User: A glutamate juts from a helix of the Pseudomonas peptidase inhibitor I78 family protein, in the patch where my nanobody is modelled to sit. What does the interface look like?

The target sequence: MREDGPAHVGPSNFNRKNTMTNEEVLRTLAHLVGTPYAPALKDTIRTLTGRTRVVGPNEMCTREYDVERIQIKAGADLLIQGFDFN

The starting nanobody: QVQLVESGGGLVQSGDSLRLSCTASGRTDGISVMGWYRQAPGKRRELVADIAKGGTTNYADSVKGRFTISRDNTKDTVYLQMNSLKPEDTAVYYCNALSSGLLRLYWGKGTQVTVSS

Predicted structure:
Amino acid sequence: MREDGPAHVGPSNFNRKNTMTNEEVLRTLAHLVGTPYAPALKDTIRTLTGRTRVVGPNEMCTREYDVERIQIKAGADLLIQGFDFN
Amino acid sequence: QVQLVESGGGLVQSGDSLRLSCTASGRTDGISVMGWYRQAPGKRRELVADIAKGGTTNYADSVKGRFTISRDNTKDTVYLQMNSLKPEDTAVYYCNALSSGLLRLYWGKGTQVTVSS
């Protein structure tokens, strides 16, 4: 039958390189702390993490909750302080 | 919140050893990884070493064989033993903690390590 077909996502844990956990995202992005934010950094983060929804500091976002959306945190000096998921 | 307090930095000579410690306080029950980053003037902050609650360690290539990270889970404290120090190790060393429960990285204020030749 078709239980083992290539379209099935059976043992996909081994094949999902682009599905980082939020914990892995934080580790991957940690060295950005202390660097200046610029809008181009959003594309860099998308590439590094595989996440499409990345919101810069002081940007408006929708009220929806999205545990995969990366929120960049920066101080008034625009130095990156960390990342949240919301 | 989690607060991280580093100690043990200082001025030493090339070839010397130094031991850093960092203690976490506050909501520490969710901390899964603790470790150390460093930042030299004009450079980005870089991972030095980290250690998971279960004991798995990770080291930057530049410090392998010279630095050893360890963790005392009963004190929420992480240690970095730095042997065979070189002038290139000169940096501010920042304690770092990953809270899986809060999904946040926390940072200490940093401690200066200066290695003279």

Reply: Every structure and binding effect here is computed, with none measured. Numbering runs sequentially along each chain, without an antibody scheme.

That glutamate is target E23, which accepts hydrogen bonds from binder S32 in CDR1 and S100 in CDR3. The CDR3 leucines L98, L103 and L105 lie along the target's helical face, and binder R104 forms a salt bridge with target D84 on a strand. Binder framework residues Y37, R44, R45 and W107 cover target A30, V33 and T35.

User: My substitutions are all in the binder, starting with S32K, V33Q and L105I. S32 bonds to target E23, binder V33 grazes target R27, and L105 rests on target L26 and A30. How does this candidate fare?

Reply: It underperforms the starting design in silico, and no reliable pose emerges. Losing the serine's hydrogen bond or reshaping the leucine could be responsible. The starting design remains the current lead.

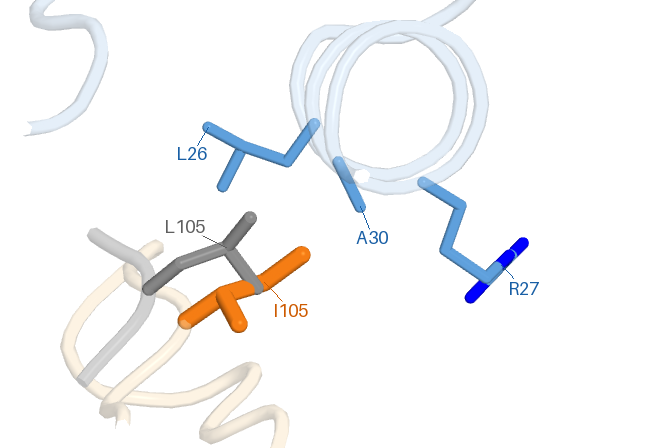
Binder L105I is shown with the old side chain in gray, the new one in orange, and target L26, R27 and A30 in blue. In every panel, a dashed line is a polar contact in that particular model; only those that persist from model to model count as bonds in the text.

User: What about S32T with R104G, changing the partners of target E23 and D84?

Reply: The pair is predicted to be strongly deleterious, with no trustworthy placement. Glycine cannot form the salt bridge and may loosen CDR3, though threonine's extra methyl could also interfere.

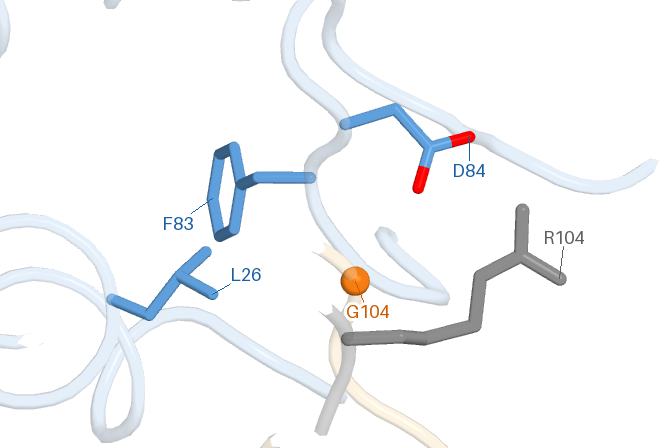
Binder R104G appears beside target L26, F83 and D84.

User: L98 lies against target E23, L26 and R27, while R104 pairs with target D84. What do L98N and R104N do?

Reply: They are predicted to impair binding severely, and the pose is uncertain. Asparagine is polar and uncharged, so it probably replaces neither leucine's hydrophobic surface nor arginine's long reach to the aspartate.

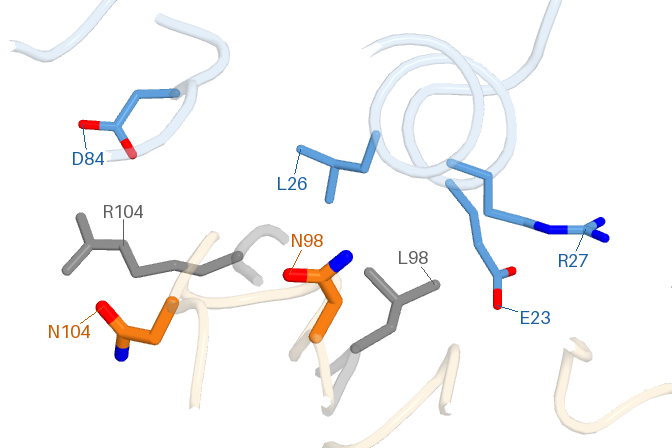
Binder L98N and R104N are drawn with target E23, L26, R27 and D84.

User: Next come V33W and L103S. Binder V33 only brushes target R27, and L103 sits against target N22 and F85.

Reply: This candidate outperforms the start by a wide margin in silico and becomes the current lead. W33 lies against target R27, while S103 keeps the contact with F85 but gives up N22. Binder S100 loses its hydrogen bond to target E23. A broad indole ring suits the flat, charged end of an arginine, which plausibly explains the gain, although neither substitution is tested alone.

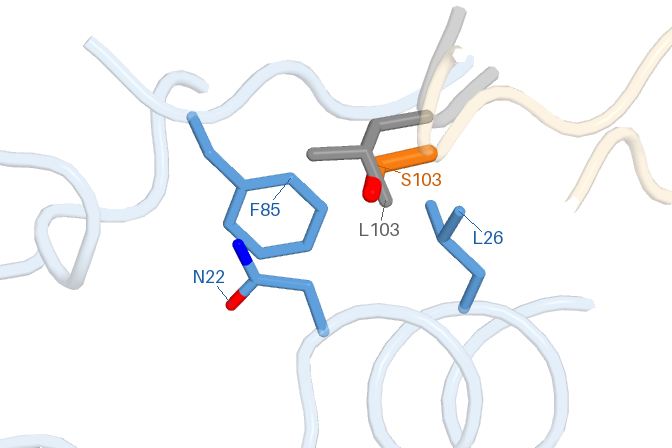
Binder L103S is shown near target N22, L26 and F85.

User: On that background, consider K53S, S99N and S100R. K53 in CDR2 and S99 in CDR3 have no consistent target contact, and S100 now just skims target E23.

Reply: Together they are predicted to be beneficial, and all three carry forward into the current lead. R100 lies along target E23 and forms a salt bridge with it, and binder W33 gains a hydrogen bond to the same glutamate. Charge pairing is the likeliest reason. S53 and N99 still make no steady contact, but indirect contributions remain possible.

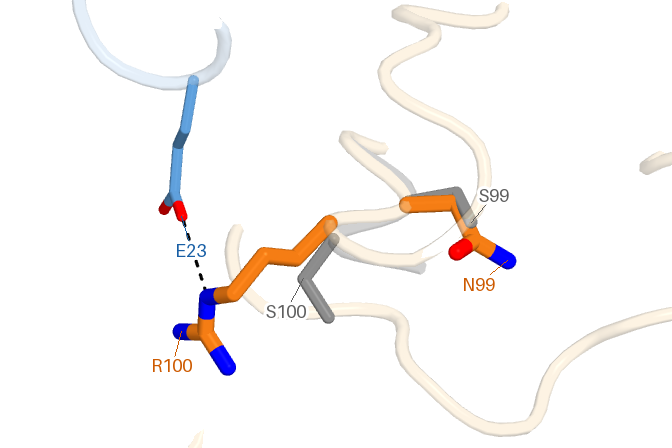
Binder S100R and S99N appear with target E23.

User: How about W33Y, L98F and R104V? W33 engages target E23 and R27, L98 touches both plus L26, and R104 bridges to target D84.

Reply: They are predicted to destabilize the complex greatly. Y33 touches target E23 and R27 without the hydrogen bond, F98 loses R27, and V104 merely grazes target L26. Binder S32 and L105 let go of target E23 and A30 respectively, although binder R44 picks up target H31. The lost polar bonds probably outweigh that addition.

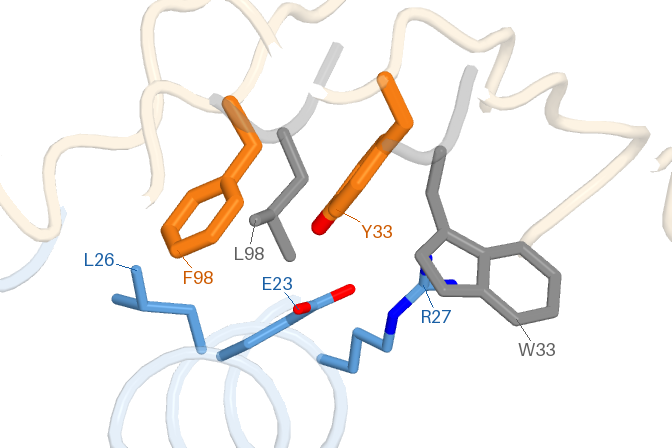
Binder L98F and W33Y are drawn against target E23, L26 and R27.

User: N58 in CDR2 lightly touches target R27, S103 meets target F85, and R104 pairs with target D84. What follows from N58Y, S103N and R104N?

Reply: The candidate badly underperforms the current lead in silico and has no dependable pose. Removing the charge opposite target D84 is a plausible cause, shared with earlier candidates that replace R104.

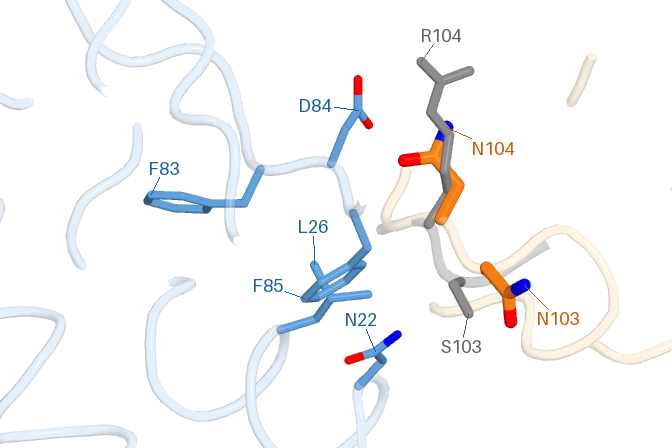
Binder S103N and R104N, laid onto the earlier design's pose, appear with target N22, L26, F83, D84 and F85.

User: And W33I, L102R and R104S? W33 contacts target E23 and R27, L102 in CDR3 has no regular partner, and R104 holds target D84.

Reply: This set is predicted to impair binding heavily. Its placement is unresolved, but isoleucine lacks the indole's flat face and hydrogen-bond donor, and serine has no charge. An arginine two positions away apparently cannot make up for both losses.

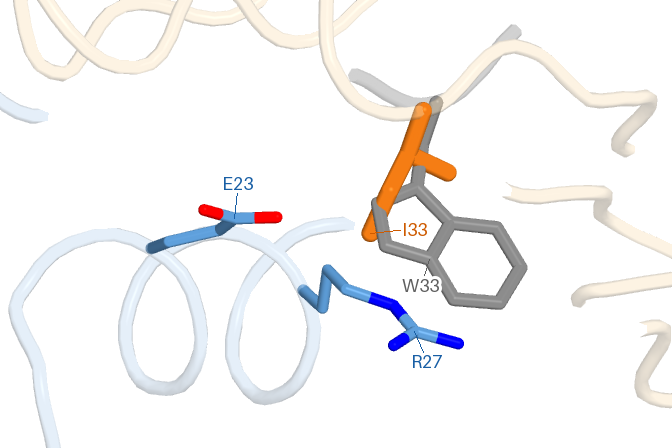
Binder W33I is shown beside target E23 and R27.

User: Suppose W33Y goes with S103L, which restores the original leucine. W33 bonds to target E23 and leans on R27, and S103 touches target F85.

Reply: That combination underperforms in silico, though less sharply than the previous candidate. Y33 contacts both target residues, hydrogen-bonding to R27 instead of E23. L103 regains target N22 alongside F85, yet binder L98 and L105 both lose target L26. The new contacts may come at the expense of central hydrophobic packing, so W33 and S103 stay.

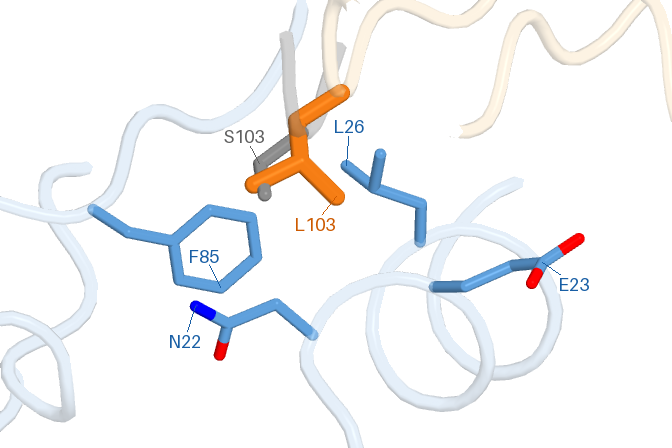
Binder S103L is drawn among target N22, E23, L26 and F85.

User: What if S32L and R104L put leucines where the binder bonds to target E23 and D84?

Reply: The effect is predicted to be highly deleterious, and the binder finds no convincing position. Leucine offers a carboxylate neither a hydrogen bond nor a countercharge, so both acids probably lose a partner.

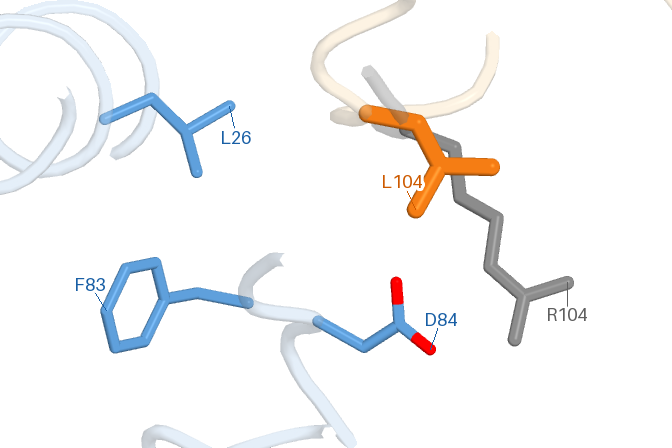
Binder R104L appears near target L26, F83 and D84.

User: In the current lead, D50 in CDR2 forms a salt bridge with target R27. L98 covers target E23, L26 and R27, and S103 meets target F85. How do D50N, L98R and S103L fare?

Reply: They are predicted to destabilize the complex markedly, leaving no credible pose. Neutralizing the aspartate while adding a positive charge near target R27 could turn attraction into repulsion.

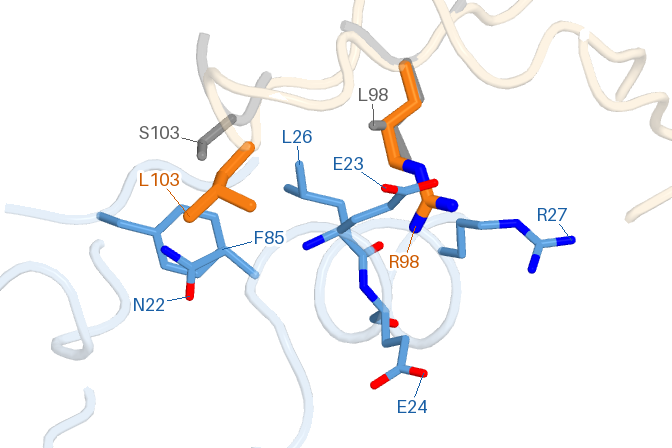
Binder L98R and S103L are overlaid on the earlier design's pose with target N22, E23, E24, L26, R27 and F85.

User: S32 hydrogen-bonds to target E23, and R100 pairs with its charge. What happens with S32I and R100F?

Reply: In silico, the candidate underperforms by a long way. No pose is firm enough to inspect, but two nonpolar side chains would presumably serve the glutamate poorly.

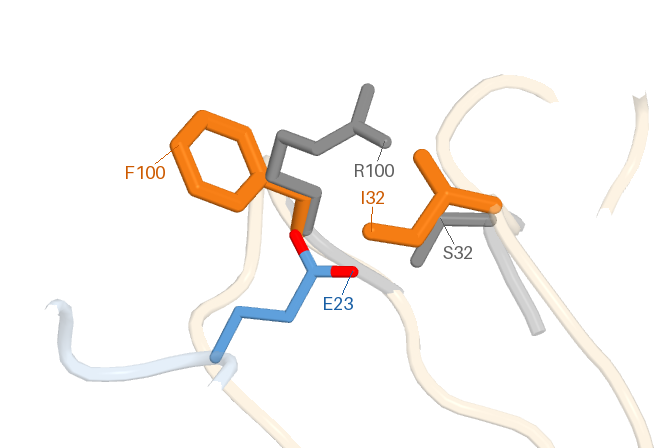
Binder R100F and S32I are placed on the earlier design's pose beside target E23.

User: Take N58D, L98F and R100S. N58 skims target R27, L98 sits on target E23, L26 and R27, and R100 bridges to E23.

Reply: These are predicted to impair binding substantially, and the contacts cannot be read reliably. Serine gives up the salt bridge, and phenylalanine may fit the helix less well than leucine. Any attraction between D58 and target R27 seems insufficient to compensate.

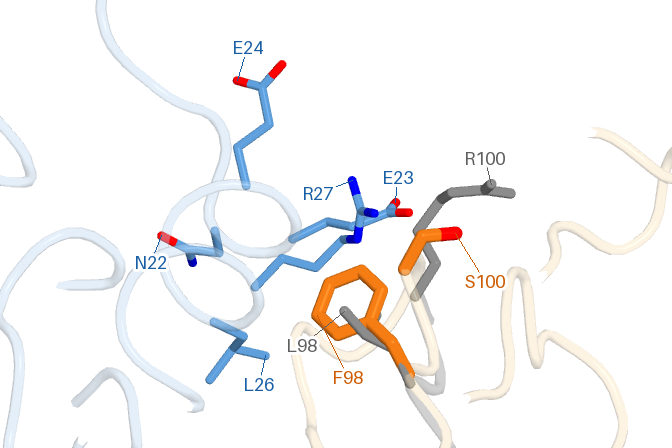
Binder L98F and R100S, superimposed on the earlier design's pose, appear with target N22, E23, E24, L26 and R27.

User: What about S32R and D50L, where S32 bonds to target E23 and D50 pairs with target R27?

Reply: Together they are predicted to be very deleterious, with no settled pose. Arginine complements glutamate in principle, but it may be too long for the serine's place, and leucine removes the charge facing target R27.

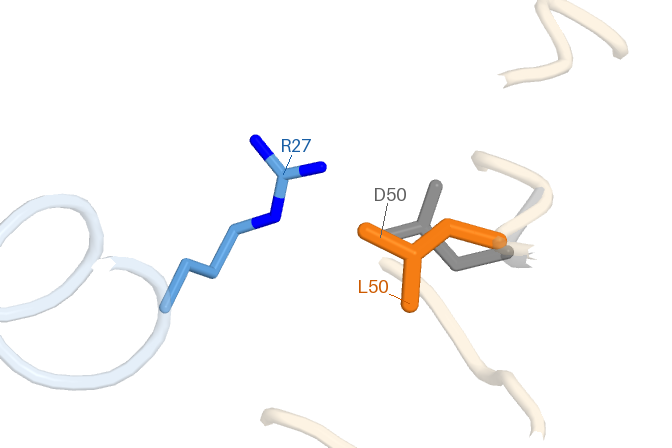
Binder D50L is laid onto the earlier design's pose next to target R27.

User: S32, D50 and S103 contact target E23, R27 and F85 respectively. How does a candidate with S32N, D50S and S103F compare?

Reply: It greatly underperforms the current lead in silico, and its orientation is unclear. The missing aspartate is again a suspect, though added bulk at either serine position could matter too.

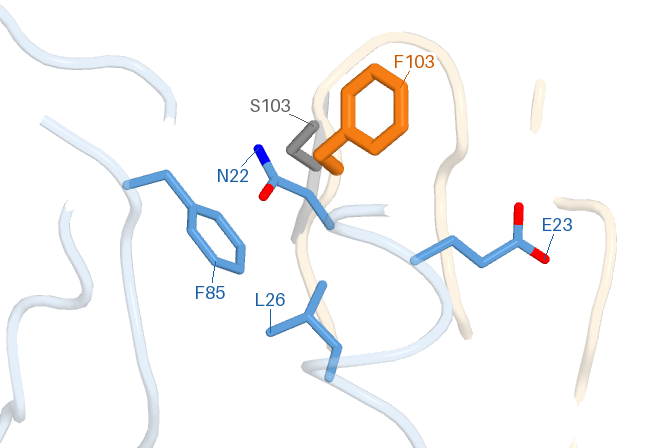
Binder S103F is overlaid on the earlier design's pose among target N22, E23, L26 and F85.

User: Consider W33E and D50Y. W33 bonds to target E23 and lies against R27, the arginine that binder D50 pairs with.

Reply: The pair is predicted to destabilize the complex severely. E33 forms its own salt bridge with target R27 but sits close to the like-charged E23, while Y50 rests against R27. Binder S32 loses its hydrogen bond, and L98 loses target L26 and R27. Position 33 faces both charges, so an acid there probably satisfies one neighbour while repelling the other.

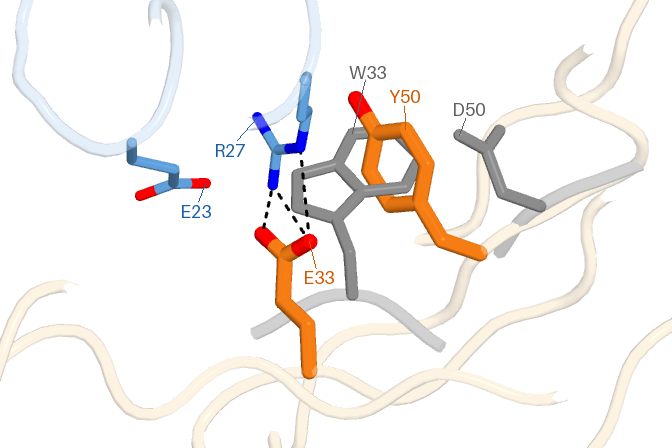
Binder W33E and D50Y are shown with target E23 and R27.

User: S32 and R100 both engage target E23, and L105 covers target L26 and A30. What of S32G, R100Y and L105I?

Reply: They are predicted to be strongly deleterious, and no clear pose results. Losing both a hydroxyl and a positive charge beside target E23 could explain this, leaving isoleucine's share unknown.

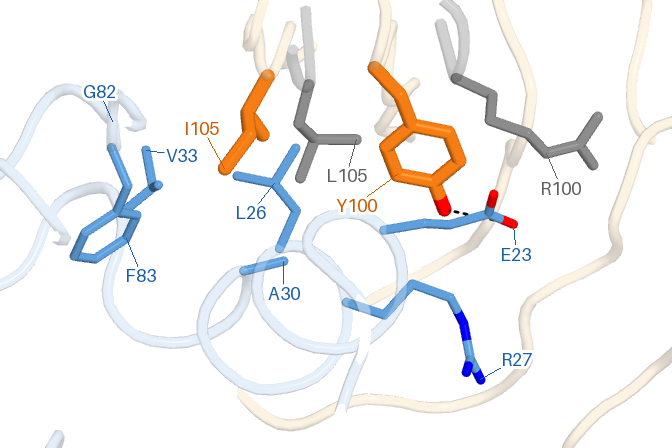
Binder L105I and R100Y appear with target E23, L26, R27, A30, V33, G82 and F83.

User: And S103K with L105A? S103 touches target F85, while L105 spans target L26 and A30.

Reply: This candidate is predicted to impair binding considerably. K103 trades target F85 for a hydrogen bond to target Y65, and A105 keeps L26 but loses A30. Binder W33 also loses its bond to target E23. Alanine is probably too small to fill the leucine's space, and lysine may draw the loop aside.

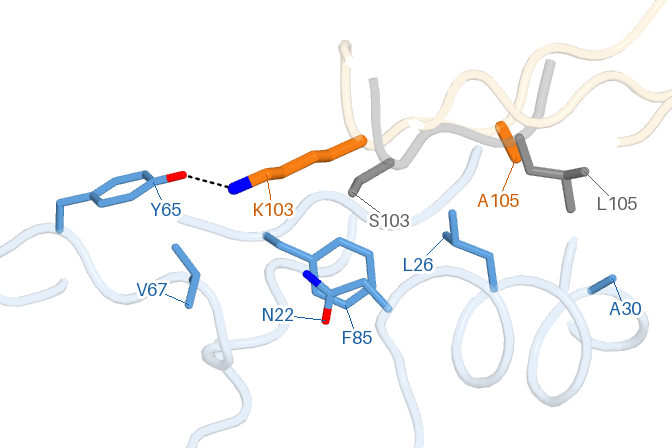
Binder S103K and L105A are drawn with target N22, L26, A30, Y65, V67 and F85.

User: Which design comes out best overall?

Reply: The current lead, carrying V33W, K53S, S99N, S100R and L103S, far outperforms the start in silico, and its interface is predicted with confidence.

Its sequence: QVQLVESGGGLVQSGDSLRLSCTASGRTDGISWMGWYRQAPGKRRELVADIASGGTTNYADSVKGRFTISRDNTKDTVYLQMNSLKPEDTAVYYCNALNRGLSRLYWGKGTQVTVSS

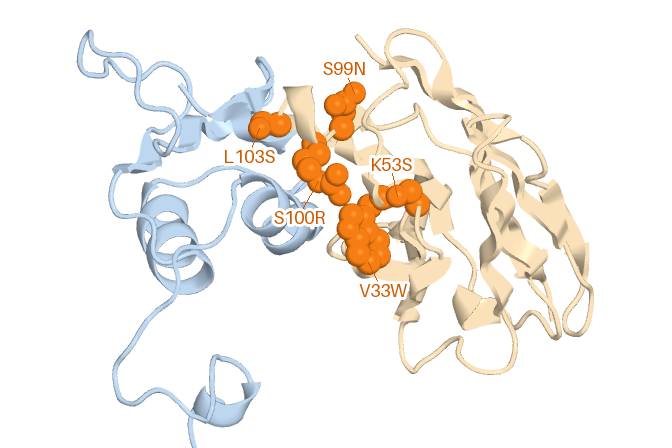
The whole final complex shows the target in pale blue and the binder in pale orange, with side chains that differ from the start as orange spheres.

User: So what does this target want from a binder?

Reply: The predictions favor matched charges around a hydrophobic centre, although each preference is inferred from substitutions made in groups. Target E23 is best served by a small hydrogen-bond donor at binder position 32 and an arginine at 100. Target R27 pairs with an aspartate at binder 50, and a tryptophan at binder 33 spans both of these target residues. Target D84 calls for binder R104, since every candidate replacing it underperforms heavily in silico.

For packing, the predictions favor binder leucines at 98 and 105 over target L26, a small serine at 103 beside target F85, and framework Y37, R45 and W107 across target A30 and V33. They disfavor stripping the salt bridges, facing the target's acids with only nonpolar side chains, placing like charges together, and changing the size or polarity of the central leucines.